Engineer: The target is ribonuclease H from Helicobacter acinonychis.

Target sequence: MQEIEIFCDGSSLGNPGPGGYAAILRYKDKEKIISGGEKFTTNNRMELRALNEALKILKRPCHITLYSDSQYVCQAINVWLIGWQKKNFAKVKNVDLWKEFLEVSKGHSIVAIWIKGHNGHAQNERCDSLAKLEAQKWVKTTT

Starting minibinder: SLRELYRQAMEMARPMTKEQAERFMRKVLAAYERARARGAVRRWRILLLVYRGLERYKREYLQ

A model of the two together, with the target as the first chain:
Amino acid sequence: MQEIEIFCDGSSLGNPGPGGYAAILRYKDKEKIISGGEKFTTNNRMELRALNEALKILKRPCHITLYSDSQYVCQAINVWLIGWQKKNFAKVKNVDLWKEFLEVSKGHSIVAIWIKGHNGHAQNERCDSLAKLEAQKWVKTTT
Amino acid sequence: SLRELYRQAMEMARPMTKEQAERFMRKVLAAYERARARGAVRRWRILLLVYRGLERYKREYLQ
Repeated sequence: MQEIEIFCDGSSLGNPGPGGYAAILRYKDKEKIISGGEKFTTNNRMELRALNEALKILKRPCHITLYSDSQYVCQAINVWLIGWQKKNFAKVKNVDLWKEFLEVSKGHSIVAIWIKGHNGHAQNERCDSLAKLEAQKWVKTTT
Repeated sequence: SLRELYRQAMEMARPMTKEQAERFMRKVLAAYERARARGAVRRWRILLLVYRGLERYKREYLQ
């Protein structure tokens, strides 16, 4: 299986409010960048959407190391999701995106590394900037 | 920094049970071994520090 690094970030202007996401997929020395947004969302939803959109790009099963400053996303992937599935997501937030995650992550292995802020991770700084720019696009779409 | 990665790994372990931490540590170790075999030096250094931070926290705080 191929070894892939994924860098993700999400942002919203308000909670809820306009939001943006970005991800960078790295294979060896090659990078692919994706971004997008939506008008009414939360930070946690954009962090997870960044990952889901990145996973949709992959054409075959991969070993993935994820770098994210979202404790929510990292802890869910590394720890909580097993338990959430056992209780059929009772009282769990963002169930739509977590069910999507289970579908798009099939066949992959994922280790999520939580990073505090963006220290030492230029790719996460790029994702942060892109996510904020995407969020701003949605502020202006209705004026 | 390397010191902050170690501390951040301990923070990841804080909400875990011992069994959850051990399962996550096995996943991290497997990723480390793959990165080591490929000569991905930066990647395996990060994974090693994460592993050691998890191990330290488990030893000191998890039953």

All structures and binding effects discussed here are computed, not measured.

The first variant is Q8→A. In the binder's first helix, Q8 rests against the target's W114, I115 and K116 and hydrogen-bonds to the K116 backbone. What is the verdict: tighter, looser or the same binding?

Analyst: Looser, by prediction. Of those partners, A8 keeps only W114. Elsewhere, binder E4 reaches target N119 and binder E11 forms a salt bridge with target K116, while binder I46 leaves target Y67. Alanine may offer too little beside the tryptophan, having just a methyl group and no polar tip. The starting sequence remains the working design.

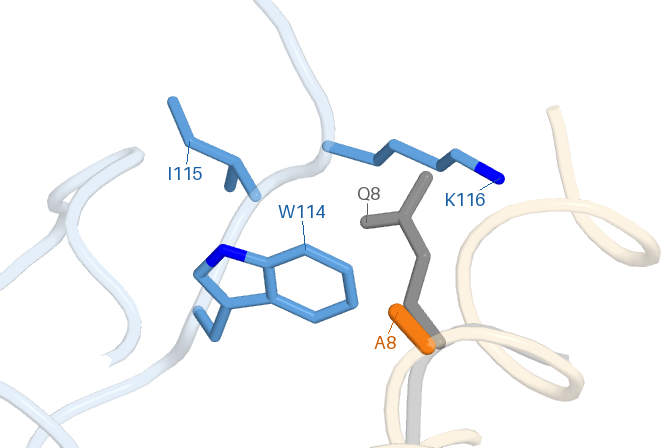
Q8→A beside target W114, I115 and K116, with the old side chain gray, the new one orange and target residues blue. Only one of the repeated predictions is pictured each time, with dashes for its possible hydrogen bonds; a bond that most other predictions lack is treated as absent in the text.

Engineer: R34, in the binder's second helix, touches target E3 and H63 and makes a salt bridge with E3. What does R34→Y do to complex formation?

Analyst: It is predicted to leave it about unaffected. Tyrosine keeps both neighbours and trades the salt bridge for a hydrogen bond to the backbone of target M1. Binder R43 also loses its salt bridge to target E5 but bonds to the H63 backbone. Gains and losses may roughly cancel in this setting, and R34 stays.

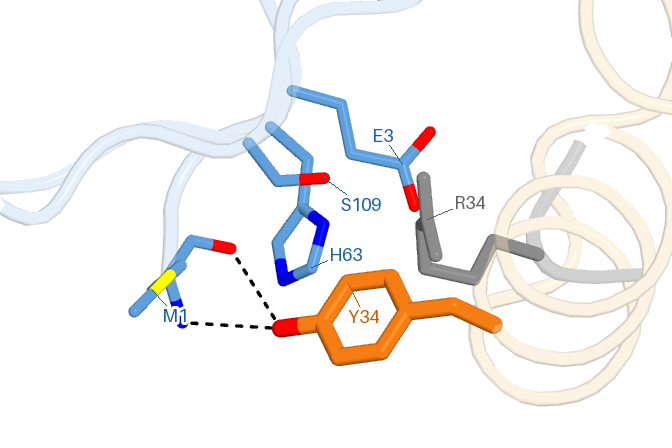
R34→Y with target M1, E3, H63 and S109.

Engineer: Now take Q8→N, F24→N and R43→L together. Binder Q8 lies along target W114 to K116, and F24 against target N78 and V111. R43, in the third helix, pairs with target E3 and E5. Does the set improve, impair or maintain binding?

Analyst: It likely impairs binding severely. The prediction finds no reliable placement for the binder, so there are no new contacts to interpret. All three helices change at once, and no single substitution can be blamed. The variant is set aside.

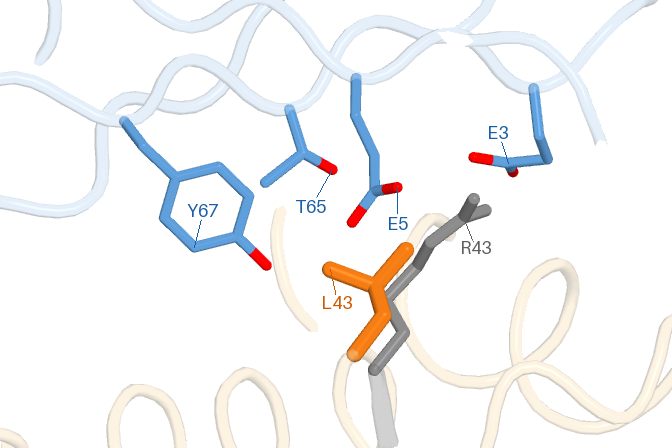
R43→L with target E3, E5, T65 and Y67.

Engineer: Binder R38, in the second helix, leans on target E3. Does R38→H undermine the working design, build on it or keep pace?

Analyst: It keeps pace in the predictions. Histidine still touches E3, so that contact does not seem to require arginine. Binder R43 loses both salt bridges, while binder R42 gains hydrogen bonds to target H121 and the G120 backbone, perhaps in compensation. R38 is retained.

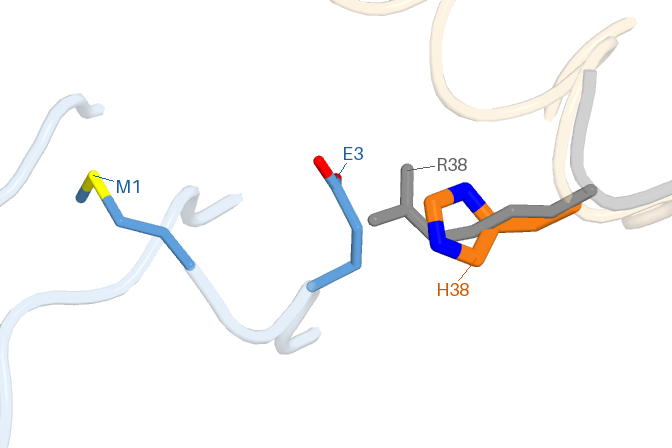
R38→H with target M1 and E3.

Engineer: Consider Q8→N alone, shortening the binder glutamine that reaches target W114, I115 and K116. Tighter, looser or the same?

Analyst: Predicted tighter, and N8 enters the working design. Like alanine, it touches only W114, so losing I115 and K116 cannot by itself explain alanine's result. A short amide may fit beside W114 better than either a methyl group or a longer amide, though these contacts do not show why.

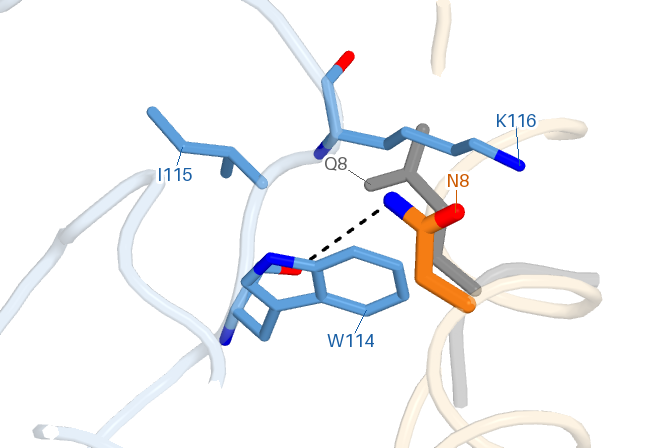
Q8→N with target W114, I115 and K116.

Engineer: Next come F24→N, L49→A and E55→R. F24, in the binder's second helix, meets target N78 and V111, whereas L49 and E55, in its third, have no lasting contact with the target. How does complex formation respond?

Analyst: It is predicted to be favoured, and all three substitutions carry forward. N24 keeps N78 and gives up V111, while A49 and R55 still have no regular partner. An amide may be a reasonable neighbour for N78, and the other two changes could act through the binder's fold or charge. The credit belongs to the set.

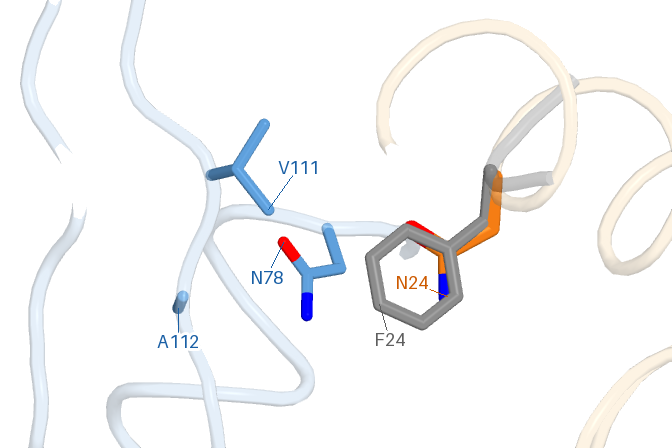
F24→N with target N78, V111 and A112.

Engineer: M12, in the binder's first helix, nestles among target Q71, C74, Q75 and W114, with its backbone hydrogen-bonded to Q75. Binder N24 touches target N78, and R43 pairs with target E3 and E5. What is your estimate for M12→Q, N24→F and R43→S together?

Analyst: They likely maintain binding. Q12 keeps the Q75 bond and W114 contact, and hydrogen-bonds to the target backbone at A112 and W114. F24 regains target V111, and S43 replaces the salt bridges with a hydrogen bond to E5. These additions may offset the lost packing and charge pairing. The working design is unchanged.

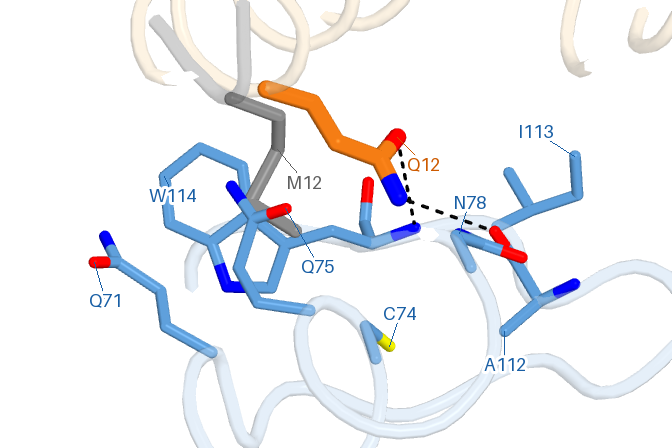
M12→Q amid target residues including Q71, Q75, A112 and W114.

Engineer: How does N24→L measure up to the working design, where binder N24 sits against target N78?

Analyst: It is predicted to keep pace. Leucine also meets N78, and binder I46 and L47 pick up target I113. Since a nonpolar residue of similar size does as well, the amide is probably not essential. N24 stays.

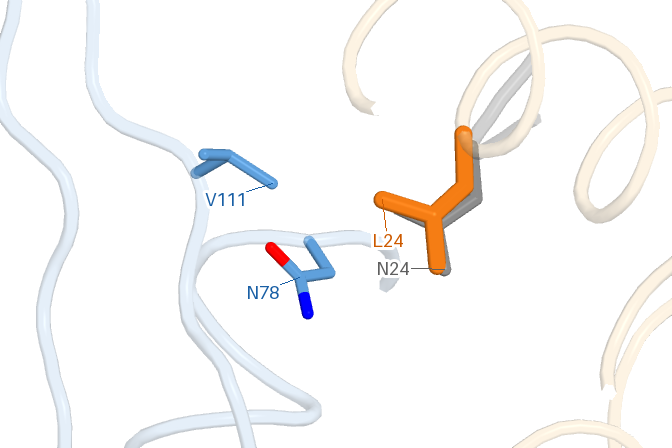
N24→L with target N78 and V111.

Engineer: K27, in the binder's second helix, hydrogen-bonds to the backbone of target I110. What is the verdict on K27→V?

Analyst: About the same predicted binding. Valine cannot make that bond, but it settles against target V111, and binder I46 gains target I113. This target strand offers both polar backbone and nonpolar side chains, so one kind of contact may stand in for the other. K27 is kept.

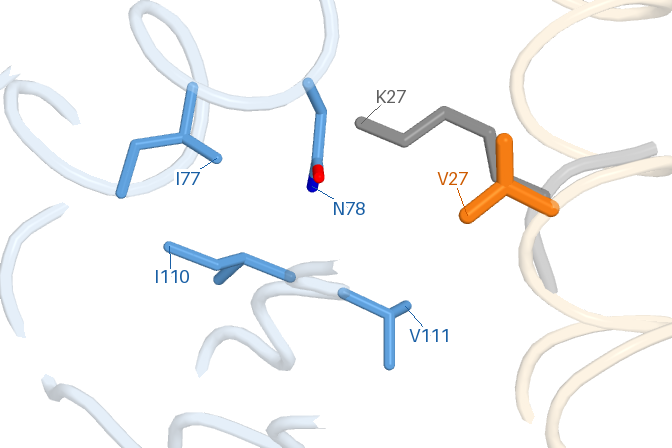
K27→V with target I77, N78, I110 and V111.

Engineer: Predict the effect of R23→K, K27→I and V50→W. In the binder's second helix, R23 lies on target I82 and K27 bonds to the target's I110 backbone. In its third, V50 sits on target I113.

Analyst: Complex formation is predicted to be strongly disfavoured, with no trustworthy bound arrangement. Tryptophan may be too bulky for the space valine fills against I113, but the other substitutions could also contribute. None is adopted.

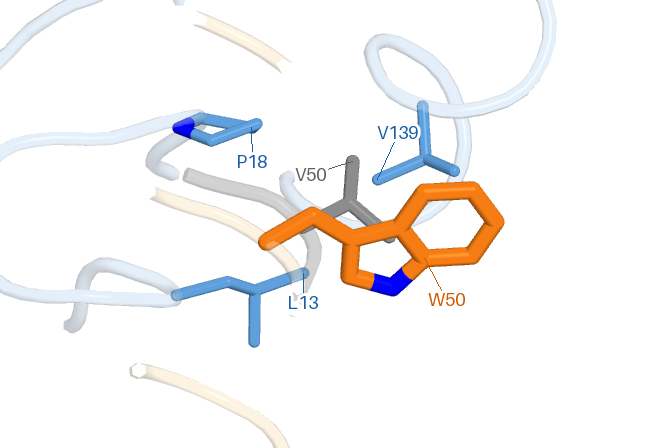
V50→W, with the earlier binder overlaid on the variant's pose and target L13, P18 and V139 drawn.

Engineer: Do M12→Q, P15→A and R43→L improve, impair or maintain binding? Binder M12 contacts target Q71, C74, Q75 and W114, loop residue P15 grazes Q75, and R43 forms salt bridges with target E3 and E5.

Analyst: They are expected to maintain it, so the working design stands. Q12 holds on to Q75 and W114, A15 still grazes Q75, and L43 rests on target T65. The R43 salt bridges therefore look dispensable here. This variant also contains N8, N24 and L43, the trio that fares so poorly in the starting sequence, which suggests that their effect depends on the rest of the binder.

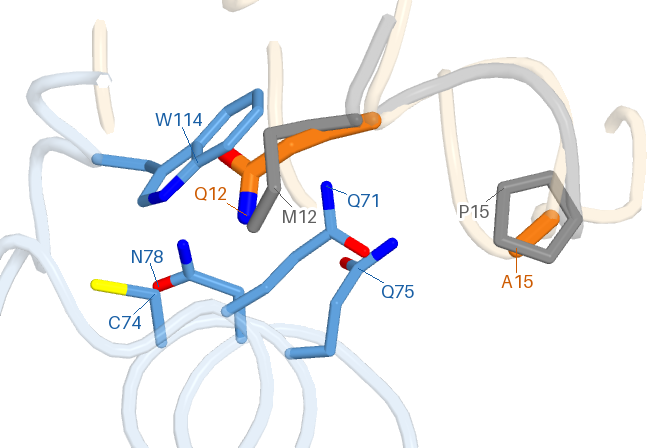
M12→Q and P15→A with target Q71, C74, Q75, N78 and W114.

Engineer: V28, in the binder's second helix, only brushes target V111. Does V28→I add to the working design, detract from it or match it?

Analyst: It matches it in the predictions. Isoleucine is slightly larger yet still only skims V111, so the extra carbon probably buries little new surface. V28 remains.

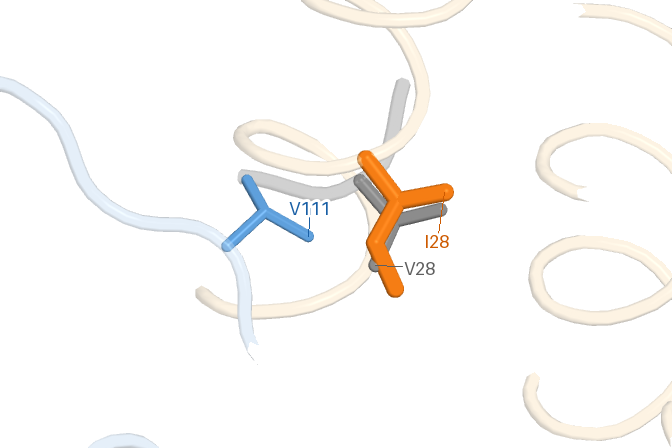
V28→I with target V111.

Engineer: Take M12→Q by itself, replacing the binder methionine that lies among target Q71, C74, Q75 and W114. Tighter, looser or the same?

Analyst: The same, as modelled. Glutamine touches Q75 and W114, without the backbone hydrogen bond this time, and binder E11 gains a hydrogen bond to target Q71. Its similar length and flexibility may let it cover enough of methionine's site. M12 is retained.

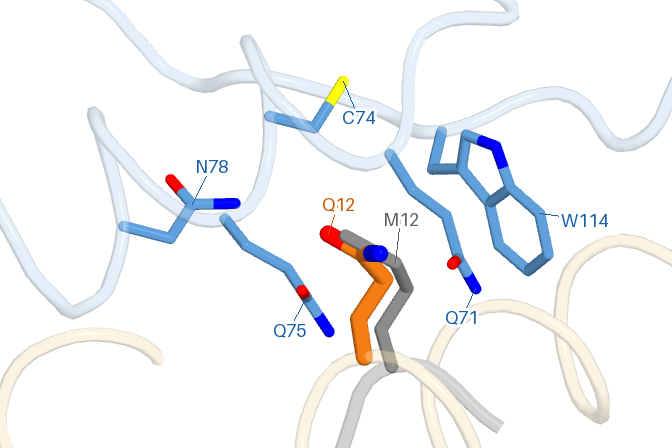
M12→Q with target Q71, C74, Q75, N78 and W114.

Engineer: Binder N8 rests against target W114. What is the prediction for complex formation with N8→R?

Analyst: It is predicted to be strongly disfavoured, and the binder has no dependable position on the target. A long, positive side chain might crowd W114 or be repelled by nearby target K116, though there are no contacts to confirm either idea. N8 stays.

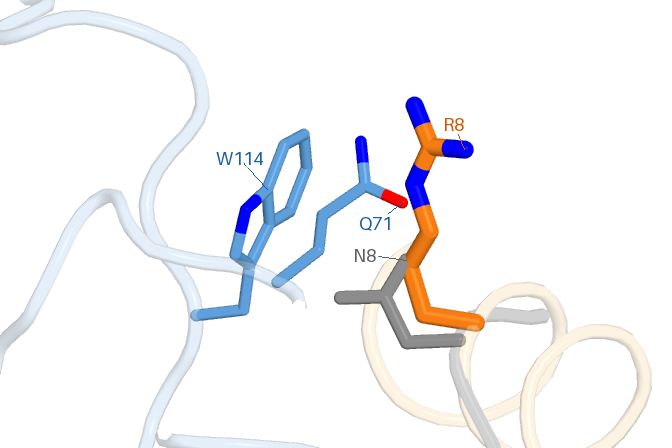
N8→R, with the earlier binder overlaid on the variant's pose and target Q71 and W114 drawn.

Engineer: Q20, early in the binder's second helix, makes only glancing contact with target V79. What is your estimate for Q20→L?

Analyst: It likely improves binding, according to the prediction, and L20 joins the working design. Leucine lightly touches target N78, V79 and I82. A nonpolar side chain may suit the valine and isoleucine on that target helix, and leucine is also a good helix former. Such faint contacts explain the gain only in part.

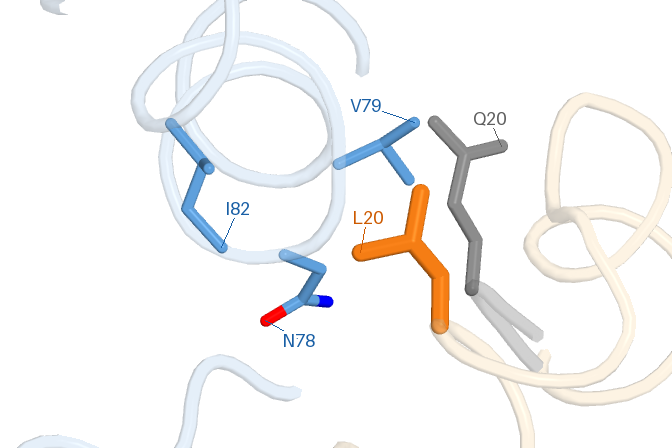
Q20→L with target N78, V79 and I82.

Engineer: Binder R34 still touches target H63 and forms its salt bridge with target E3. Does R34→Y build on the present working design, undermine it or keep pace?

Analyst: It undermines it, by a large predicted margin. Tyrosine makes the same contacts as before, with E3, H63 and the backbone of target M1. Among other shifts, binder R23 leaves target I82, R38 leaves E3, and binder P15 trades target Q75 for W80. The binder may be seated differently, but tyrosine's own contacts do not explain why a substitution tolerated in the starting sequence is costly here. R34 is kept.

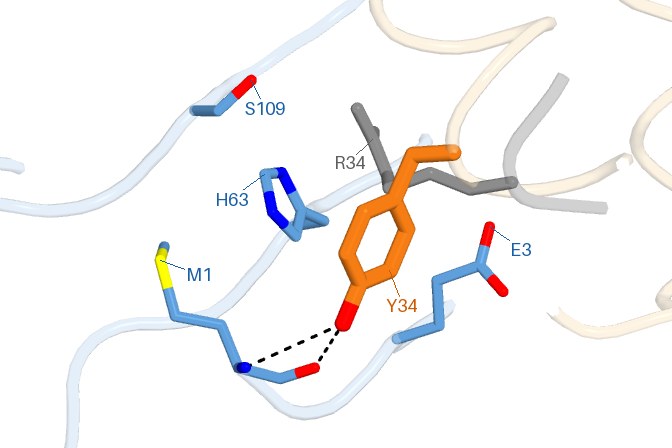
R34→Y with target M1, E3, H63 and S109.

Engineer: Give a verdict on M12→N, L20→W and V50→I. Binder M12 sits among target Q71, C74, Q75 and W114, L20 skims target N78, V79 and I82, and V50 meets target I113.

Analyst: Predicted to be far looser, with no credible docked structure. Asparagine may be too short for methionine's site, or either larger residue may crowd the interface. Their effects cannot be separated, and none carries forward.

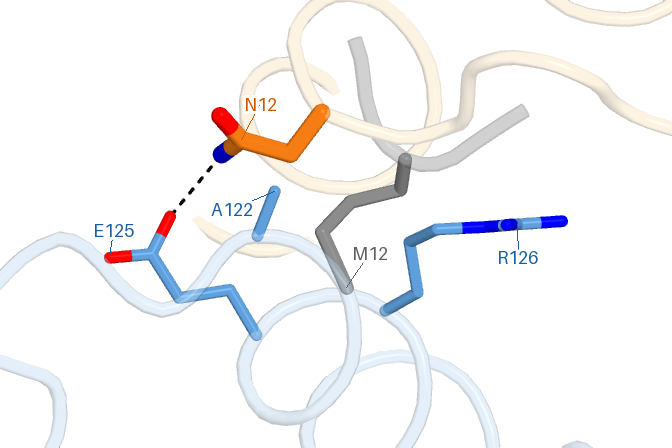
M12→N, with the earlier binder overlaid on the variant's pose and target A122, E125 and R126 drawn.

Engineer: Which design is best overall?

Analyst: The one carrying Q8→N, Q20→L, F24→N, L49→A and E55→R. It is predicted to bind far better than the starting sequence, and its interface is modelled with confidence.

Final sequence: SLRELYRNAMEMARPMTKELAERNMRKVLAAYERARARGAVRRWRILLAVYRGLRRYKREYLQ

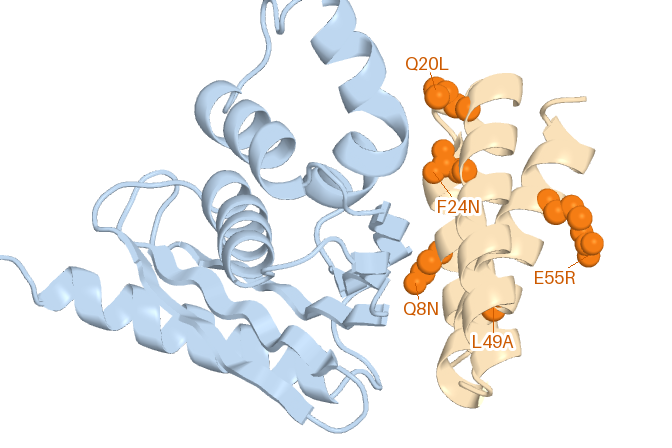
The whole final complex, with the target pale blue, the binder pale orange and side chains that differ from the start as orange spheres.

Engineer: What does this target want from a binder?

Analyst: The predictions favour a short amide at binder position 8, where the final asparagine lies against target W114 and hydrogen-bonds to its backbone. Position 12 suits a longer, flexible residue, methionine or glutamine, spanning target Q75 and W114. Along the target helix bearing N78, V79 and I82, leucine is preferred to glutamine at binder position 20, with P15, M16 and R23 supplying further contact and either asparagine or leucine serving at 24.

On the target's strands, the favoured design sets binder I46 on Y67 and V50 on I113, while binder position 27 can offer either lysine's hydrogen bond or valine's packing. Arginines face the acidic target residues E3 and E5. Binder R34 is the one with the clearest case for keeping, whereas R38 and R43 can be replaced in some settings.

The predictions argue against alanine and especially arginine at binder position 8, and against tyrosine at 34 in the final design. Larger residues at 50, tryptophan at 20 and asparagine at 12 deserve caution, though they appear only in combinations. A substitution that looks harmless in one design needs checking again once other positions change.